Mutating an antibody Fv against a PaREP1 family protein

The target is a PaREP1 family protein from the TACK group: MGESSKILTASDVLIEEADDLLSKGDITQASEKYYKAAEESIKLLVKILDIKEIMEKVEKDGYWDLGTLDEAVQKISEKVKKSEVFEYWMSAVAILTANLSVDELENEAKEVRKLVRIADEIVNSGMA

The starting Fv, with its heavy chain (HC) and light chain (LC) each numbered sequentially, is: VH: EVQLVQSGAEVKKPGSSVKVSCKASGGDFRIHAFSWVRQAPGQGLEWMGVIYPILHYINYAQKFQGRVTITADESTSTAYMELSSLRSEDTAVYYCARHRHVSPSGSALEYWGQGTLVTVSS VL: NFMLTQPHSVSESPGKTVTISCTRSSGSIDDSFVQWYQQRPGSAPTTVIYDNNKRPSGVPDRFSGSIDSSSNSASLTISGLKTEDEADYYCQSGQRGKSIMVFGGGTKLTVL

Predicted starting complex, target first:
């Protein structure tokens, strides 16, 4: 029963919440949720892919910062052999840092969703 | 006020290199993306590459891969473009331009430098 | 990669309307936003349309942009033409999720 069920991640929930906020025109809160979804996917991928140098850095520092997330994304893209992972992350950074319009946010959110999908695929492939 | 100020015109011999600078002011250099675009006399605009300083990410147009190097110095808010193995057909005005935002999805070039004429002649 | 094809030149009289086309050779025109740049002789380009149909501050509303998915093209329309609109116009697009830019070949607009 549980083997056939799709596992919902924190990022899946955040995407759903962001989509709802965006449909109501709340760009600010939608943006926060889309960015958080990307961030949580990076953290999940670091754990699932056992990227030790990033986990050790976070354990030593006691926090994640943008530099650590960038580094993590580079290592994730190498490990999964998908350079587009970094480009999806760049869309999340644009969501965080720019004053995007509704249609610009919708466009970048498509790329963030691809990052979330990669994390979901790895989780659902039975690596757990 | 956002401004992009480029280094002055240069005359170069074939086979040499040129390095053009682009000093940005009026914004946070780190969180913006910068492209280099050139225009040969009487010709159209040609994209050369982009740098995203905060992400330490660079992408080059395939035509220039191996000859162009784009860098940034965050401490001076300056982007650089170096083109090596110069040929006469590299004679052009070279522009730097700042993207509207850091999105990889084709963000518009919002601010342009004044251009730097590079002349390659024997 | 793909190409963006523009007419080499267009001309029209003051007060009239002109449309400059920009056709994408492969992949969908909807894959990325289309931008339009104006370049007057001896000057750097400036943006007149971004994100398909948006005008930067200071660009008159007689400039408009549109997308036609069925013909895989974008268009720049300038109504109420003025002599100061005489310039070269470039379309530009990319690919969603990729940090690349492609310019059209440019269109010389003459206002007679």
């Amino acid at each position: 029963m549980g083997e056939s069920s799709k596992i919902l991640t924190a990022s899946d929930v955040l995407i759903e919440e962001a989509d709802d906020l965006l449909s109501k025109g709340d760009i600010t809160q939608a943006s926060e949720k889309y960015y958080k979804a990307a961030e949580e996917s990076i953290k999940l991928l670091v754990k699932i892919l056992d990227i030790k140098e990033i986990m050790e850095k976070v354990e030593k520092d006691g926090y994640w910062d943008l530099g650590t997330l960038d580094e993590a994304v580079q290592k994730i893209s190498e490990k999964v052999k998908k350079s587009e992972v970094f480009e999806y992350w760049m869309s999340a950074v644009a969501i965080l840092t720019a004053n995007l319009s509704v249609d610009e946010l919708e466009n970048e959110a498509k790329e963030v969703r691809k990052l979330v999908r990669i994390a979901d695929e790895i989780v659902n492939s039975g690596m757990a | 006020e956002v401004q992009l100020v480029q280094s002055g015109a240069e005359v170069k011999k074939p086979g040499s290199s040129v390095k053009v600078s682009c000093k940005a002011s009026g914004g946070d250099f780190r969180i913006h993306a910068f492209s280099w675009v050139r225009q040969a006399p009487g010709q159209g605009l040609e994209w050369m590459g982009v740098i995203y300083p905060i992400l330490h990410y660079i992408n080059y147009a395939q035509k220039f891969q191996g000859r162009v190097t784009i860098t940034a110095d965050e401490s001076t808010s300056t982007a650089y473009m170096e083109l090596s193995s110069l040929r006469s057909e590299d004679t052009a005005v070279y522009y730097c331009a700042r993207h509207r935002h850091v999105s990889p999805s084709g963000s518009a070039l919002e601010y342009w430098g004044q251009g730097t004429l590079v002349t390659v002649s024997s | 990669n793909f190409m963006l094809t523009q007419p080499h030149s267009v001309s029209e009289s003051p007060g009239k309307t002109v449309t400059i086309s920009c056709t994408r050779s492969s992949g969908s025109i909807d894959d990325s936003f289309v931008q339009w740049y104006q370049q007057r002789p001896g000057s750097a380009p400036t943006t007149v349309i971004y994100d398909n149909n948006k005008r930067p501050s200071g660009v008159p509303d007689r400039f408009s942009g549109s997308i036609d998915s069925s013909s895989n093209s974008a268009s720049l329309t300038i109504s109420g033409l003025k002599t100061e609109d005489e310039a070269d116009y470039y379309c530009q697009s990319g690919q969603r999720g990729k940090s690349i830019m492609v310019f059209g070949g440019g269109t010389k607009l003459t206002v007679l």

All structures and binding effects described here are computed, not measured.

Trial 1. Is the LC D51N variant predicted to lose or gain affinity relative to the starting design?

Result: Neither. In CDR-L2, LC D51 sits against target E104, putting two negative charges close together. Asparagine removes that repulsion and hydrogen bonds to the glutamate, while LC K54 loses its hydrogen bond to target S101. The changes may offset each other, and the starting design stays.

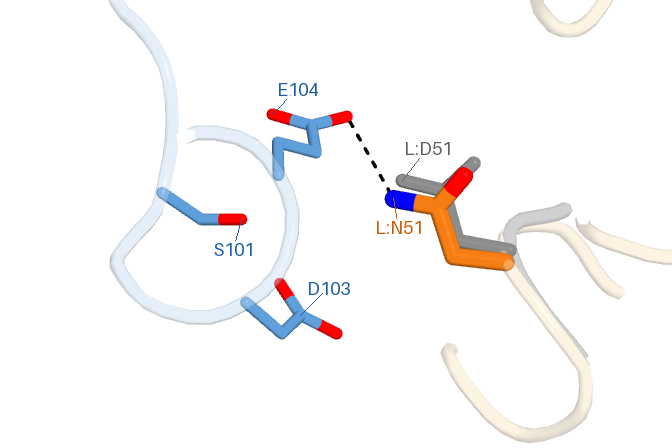
LC D51N beside target S101, D103 and E104, with the old side chain gray, the new one orange and target residues blue. Each close-up shows one of several predicted models, with close polar atoms joined by dashes; some don't hold up in repeat predictions, and the text doesn't count them.

Trial 2. Does LC Y50R look harmful or helpful to predicted binding?

Result: Harmful. This framework tyrosine only grazes target E104. An arginine might seem a natural partner for the glutamate, but the variant has no reliably modelled pose, so contacts cannot explain the loss.

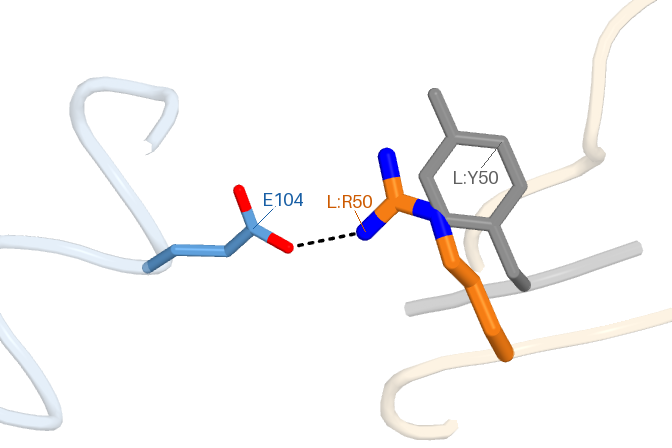
LC Y50R beside target E104.

Trial 3. Relative to the best design so far, is HC P104E modelled as a tighter or a looser binder?

Result: Much looser. The proline, in CDR-H3, rests against target M90, and the glutamate variant cannot be placed with confidence. Target E87 and E108 lie nearby, so repulsion of the added negative charge is a plausible cause.

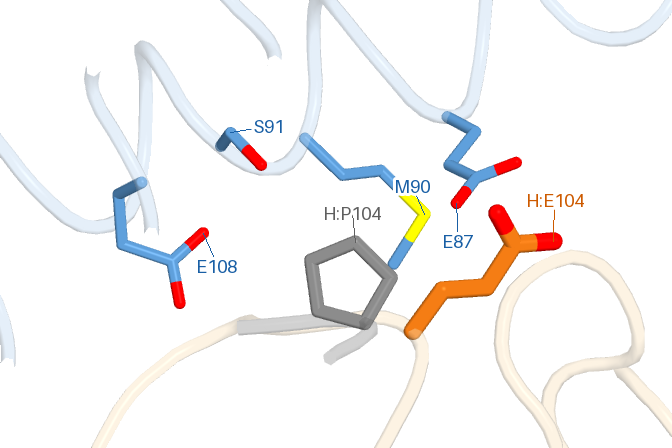
HC P104E among target E87, M90, S91 and E108.

Trial 4. If the LC Y50E variant were made, would it lose grip on the target?

Result: Yes, its grip is predicted to loosen. The tyrosine's faint contact with target E104 gives way to an uncertain pose. Both a positive and a negative replacement fare worse, so repulsion alone is an incomplete explanation. The aromatic ring may help support the neighbouring binding loops.

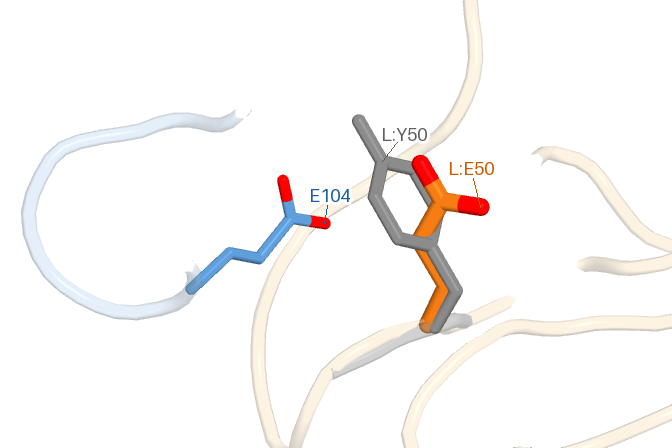
LC Y50E near target E104, with the variant laid onto the earlier design's pose.

Trial 5. Weaker or stronger in the prediction: the binder with HC S105D and LC G97M?

Result: Far weaker. HC S105, in CDR-H3, brushes target S91, N107, E108 and E111, while LC G97, in CDR-L3, just reaches target E87 and E111. No dependable pose emerges for the variant. The aspartate may be repelled by the glutamates, or the methionine may not fit where glycine does, but the two effects cannot be separated.

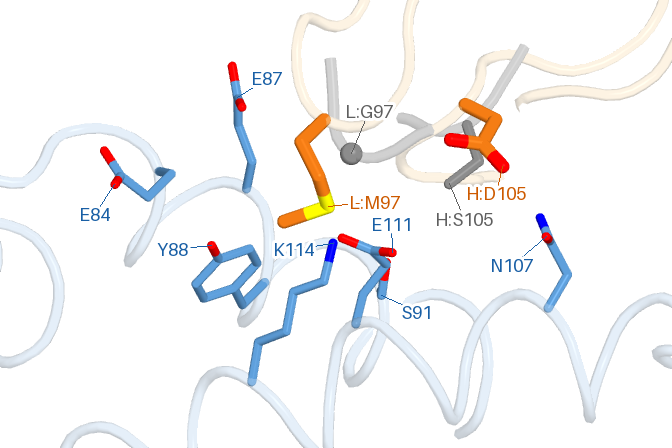
HC S105D and LC G97M laid onto the earlier design's pose, near target residues including E87, S91, N107 and E111.

Trial 6. Would you expect HC Y57A to destabilise the complex?

Result: No, predicted stability stays about the same. This CDR-H2 tyrosine lies against target F86 and M90 and hydrogen bonds to target E87. Alanine keeps only the first of those contacts. Elsewhere, HC I31 gains contact with target T97, and LC K54 loses its bond to target S101. The ring appears dispensable, but with no gain the starting design remains the best design so far.

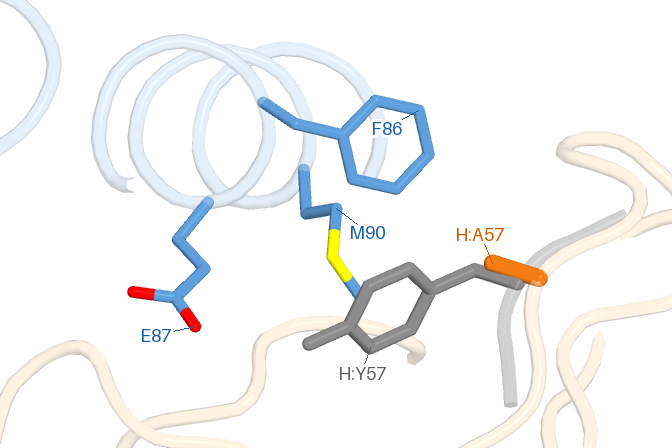
HC Y57A beside target F86, E87 and M90.

Trial 7. Does HC L55F lose or gain predicted affinity relative to the best design so far?

Result: It gains affinity. The CDR-H2 leucine touches M90 and V93 on a target helix. Phenylalanine keeps both and also reaches target F86, so the larger ring probably covers this hydrophobic patch more fully. HC S103 also settles against target E108, while LC K54 loses its bond to target S101. HC L55F is carried forward.

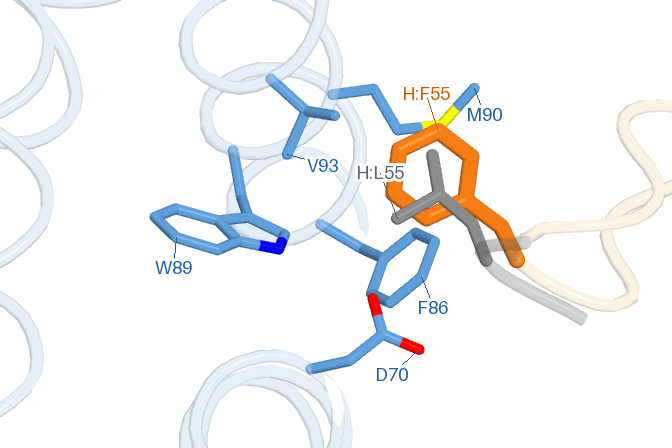
HC L55F among target D70, F86, W89, M90 and V93.

Trial 8. Is LC R96L expected to be harmful or helpful?

Result: Harmful, apparently. The CDR-L3 arginine lies against the oppositely charged target E111, though it is also near the like charge of target K110. Leucine touches both, along with target N107, and HC S103 loses its packing against target E108. A positive charge seems to suit this polar surface better than a hydrophobic side chain, even one with more neighbours.

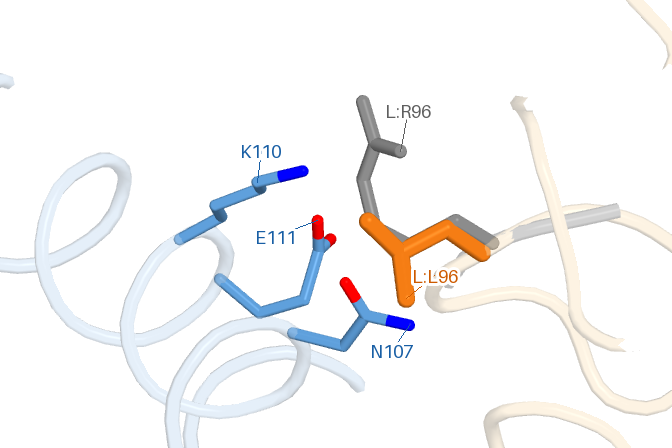
LC R96L beside target N107, K110 and E111.

Trial 9. Is HC Y52V predicted to bind more tightly or more loosely than the best design so far?

Result: Far more loosely. The CDR-H2 tyrosine leans on target M90, and with valine the complex can no longer be modelled confidently. A short, branched side chain probably cannot replace the broad ring, either against the methionine or as a support for nearby loops.

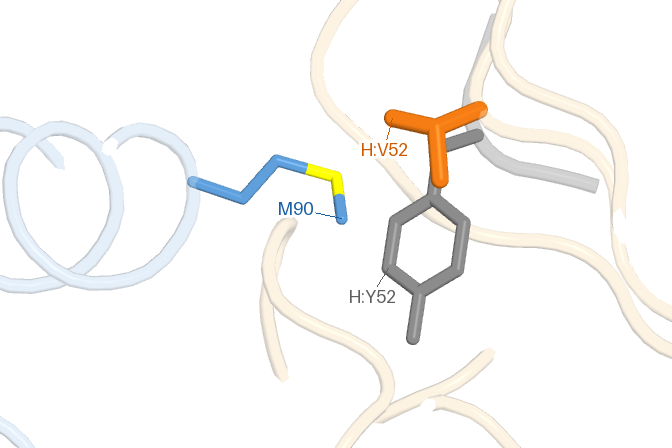
HC Y52V beside target M90.

Trial 10. Would a variant with HC I31T and LC S99G lose its grip?

Result: No, its predicted grip tightens greatly. In CDR-H1, HC I31 has no consistent target contact, whereas the smaller, more polar threonine rests against target T97. In CDR-L3, LC S99 likewise has none, and glycine only skims target E87.

CDR-H3 gains contacts too: HC H101 meets target A94, HC S103 meets target S91, and HC S105 hydrogen bonds to target N107. Some packing is lost, including that of HC Y57 against target M90. The loops may be seating better overall, though neither mutation can take the credit alone. Both are carried forward.

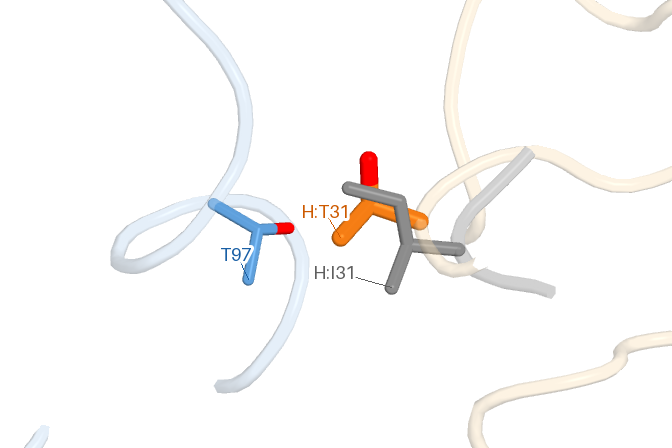
HC I31T beside target T97.

Trial 11. Weaker or stronger, as computed: the binder with HC S103L?

Result: Weaker. This CDR-H3 serine touches target S91 and hydrogen bonds to target E108. Leucine contacts both, plus target M90, but has no hydroxyl to make the bond. Meanwhile HC T31, I54 and H101 lose contact with target T97, L66 and A94, respectively, which suggests that the extra bulk also disturbs the wider fit.

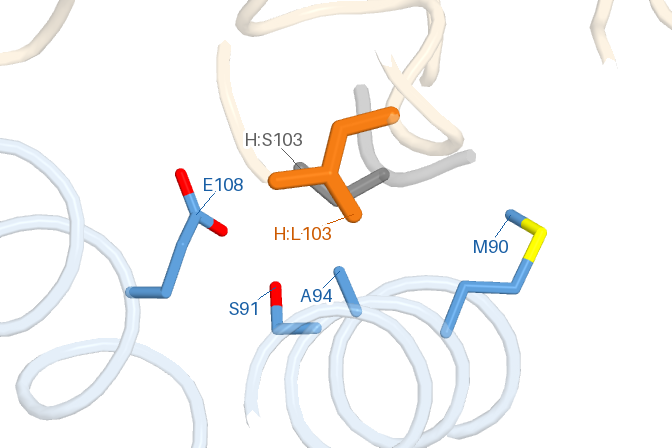
HC S103L among target M90, S91, A94 and E108.

Trial 12. Would you expect HC T31N with HC P104A to destabilise the complex?

Result: No, its computed stability is about unchanged. Asparagine at HC 31 keeps the contact with target T97. HC P104 now touches target E87 and M90, and alanine retains only the glutamate. Unless the two mutations cancel out, neither the threonine nor the proline ring seems essential. The pair is not carried forward.

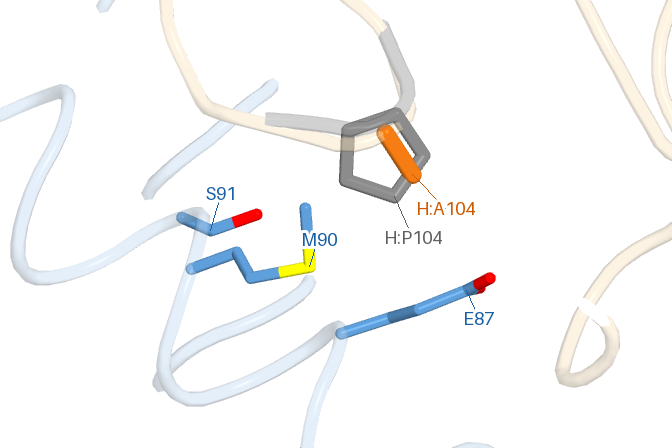
HC P104A beside target E87, M90 and S91.

Trial 13. Does the HC P104N variant lose or gain modelled affinity?

Result: Neither gain nor loss. Asparagine trades the proline's packing against target E87 and M90 for a hydrogen bond to that glutamate. Tolerance of a neutral polar residue supports the idea that charge was the trouble with HC P104E, although that trial used an earlier design. The proline stays.

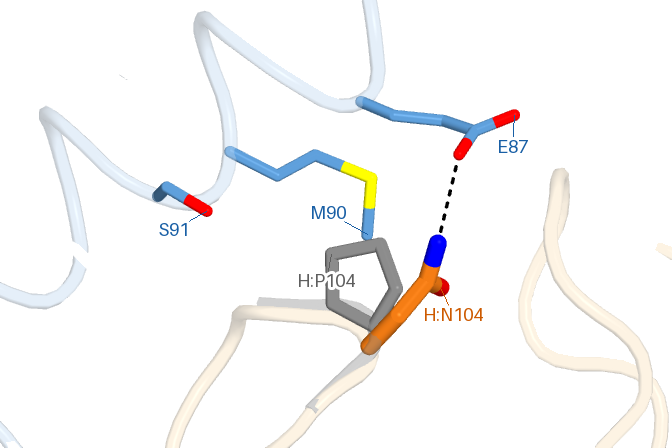
HC P104N beside target E87, M90 and S91.

Trial 14. Is HC V102I harmful or helpful in the prediction?

Result: Harmful. The CDR-H3 valine fits against V93 and A94 on the target helix. Isoleucine is only one carbon larger, yet keeps just the alanine contact. HC T31, H101 and S103 also lose their packing against target T97, A94 and S91, respectively. There seems to be little spare room here.

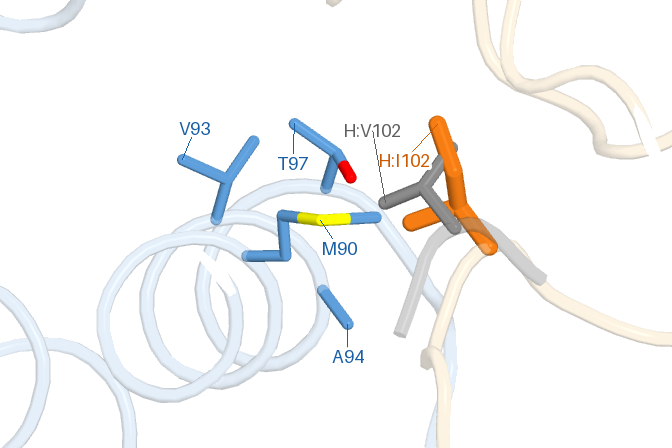
HC V102I among target M90, V93, A94 and T97.

Trial 15. Compared with the best design so far, is HC R100S expected to be a tighter or a looser binder?

Result: Much looser. This CDR-H3 arginine forms a salt bridge with target E104, while the short, uncharged serine makes no lasting contact. HC T31, I54 and H101 lose contacts as well, so the salt bridge probably helps hold the wider interface in position.

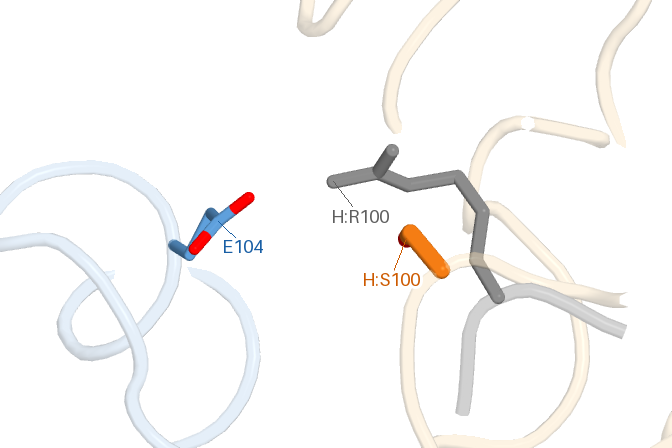
HC R100S beside target E104.

Trial 16. If HC H101Y were made, would the binder lose grip on the target?

Result: No, its grip is expected to tighten. The CDR-H3 histidine lies against target A94, A98 and L100. Tyrosine preserves those contacts and extends to target E108, touching it and forming a hydrogen bond. HC S105 gives up its own bond to that glutamate, and HC Y57 regains target M90. A ring tipped with a hydroxyl seems well suited to a hydrophobic patch with an acidic edge. The mutation is kept.

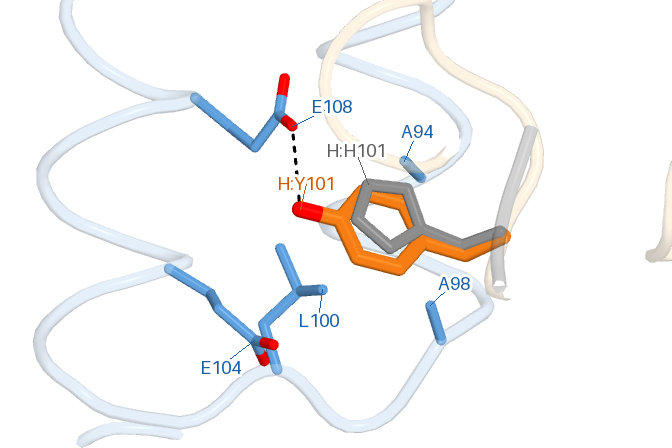
HC H101Y among target A94, A98, L100, E104 and E108.

The best design overall carries HC I31T, HC L55F, HC H101Y and LC S99G, and is predicted to bind far better than the start, with a confidently modelled interface: VH: EVQLVQSGAEVKKPGSSVKVSCKASGGDFRTHAFSWVRQAPGQGLEWMGVIYPIFHYINYAQKFQGRVTITADESTSTAYMELSSLRSEDTAVYYCARHRYVSPSGSALEYWGQGTLVTVSS VL: NFMLTQPHSVSESPGKTVTISCTRSSGSIDDSFVQWYQQRPGSAPTTVIYDNNKRPSGVPDRFSGSIDSSSNSASLTISGLKTEDEADYYCQSGQRGKGIMVFGGGTKLTVL

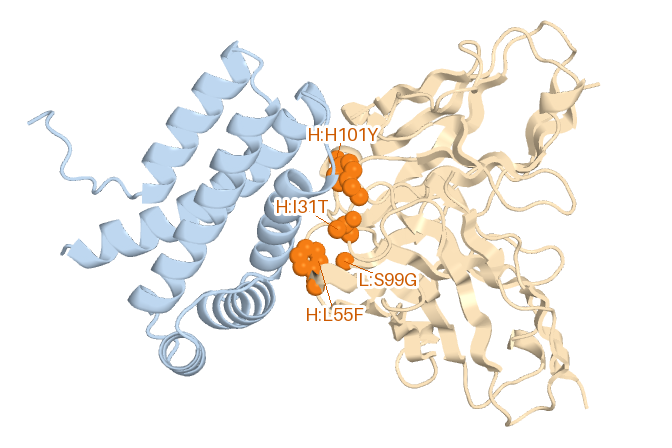
The whole final complex, with the target pale blue, the binder pale orange and side chains that differ from the start as orange spheres.

Against this target, the predictions favor aromatic cover for its hydrophobic helix face. That means tyrosine at HC 52 against target M90, phenylalanine at HC 55 across target F86, W89, M90 and V93, and tyrosine at HC 101 over target A94, A98 and the loop residue L100. For the surrounding glutamates they favor positive charges and hydrogen bond donors: arginine at HC 100 for target E104, arginine at LC 96 for target E111, and the hydroxyls of HC Y101 and HC S103 for target E108. A small polar residue at HC 31, facing target T97, does well in combination with glycine at LC 99.

The predictions tolerate alanine at HC 57 and small neutral residues at HC 104. They disfavor extra bulk at HC 102 or HC 103, glutamate at HC 104, either charge in place of LC Y50, and the pairing of HC S105D with LC G97M. Shortening HC Y52 or HC R100 is predicted to be especially costly.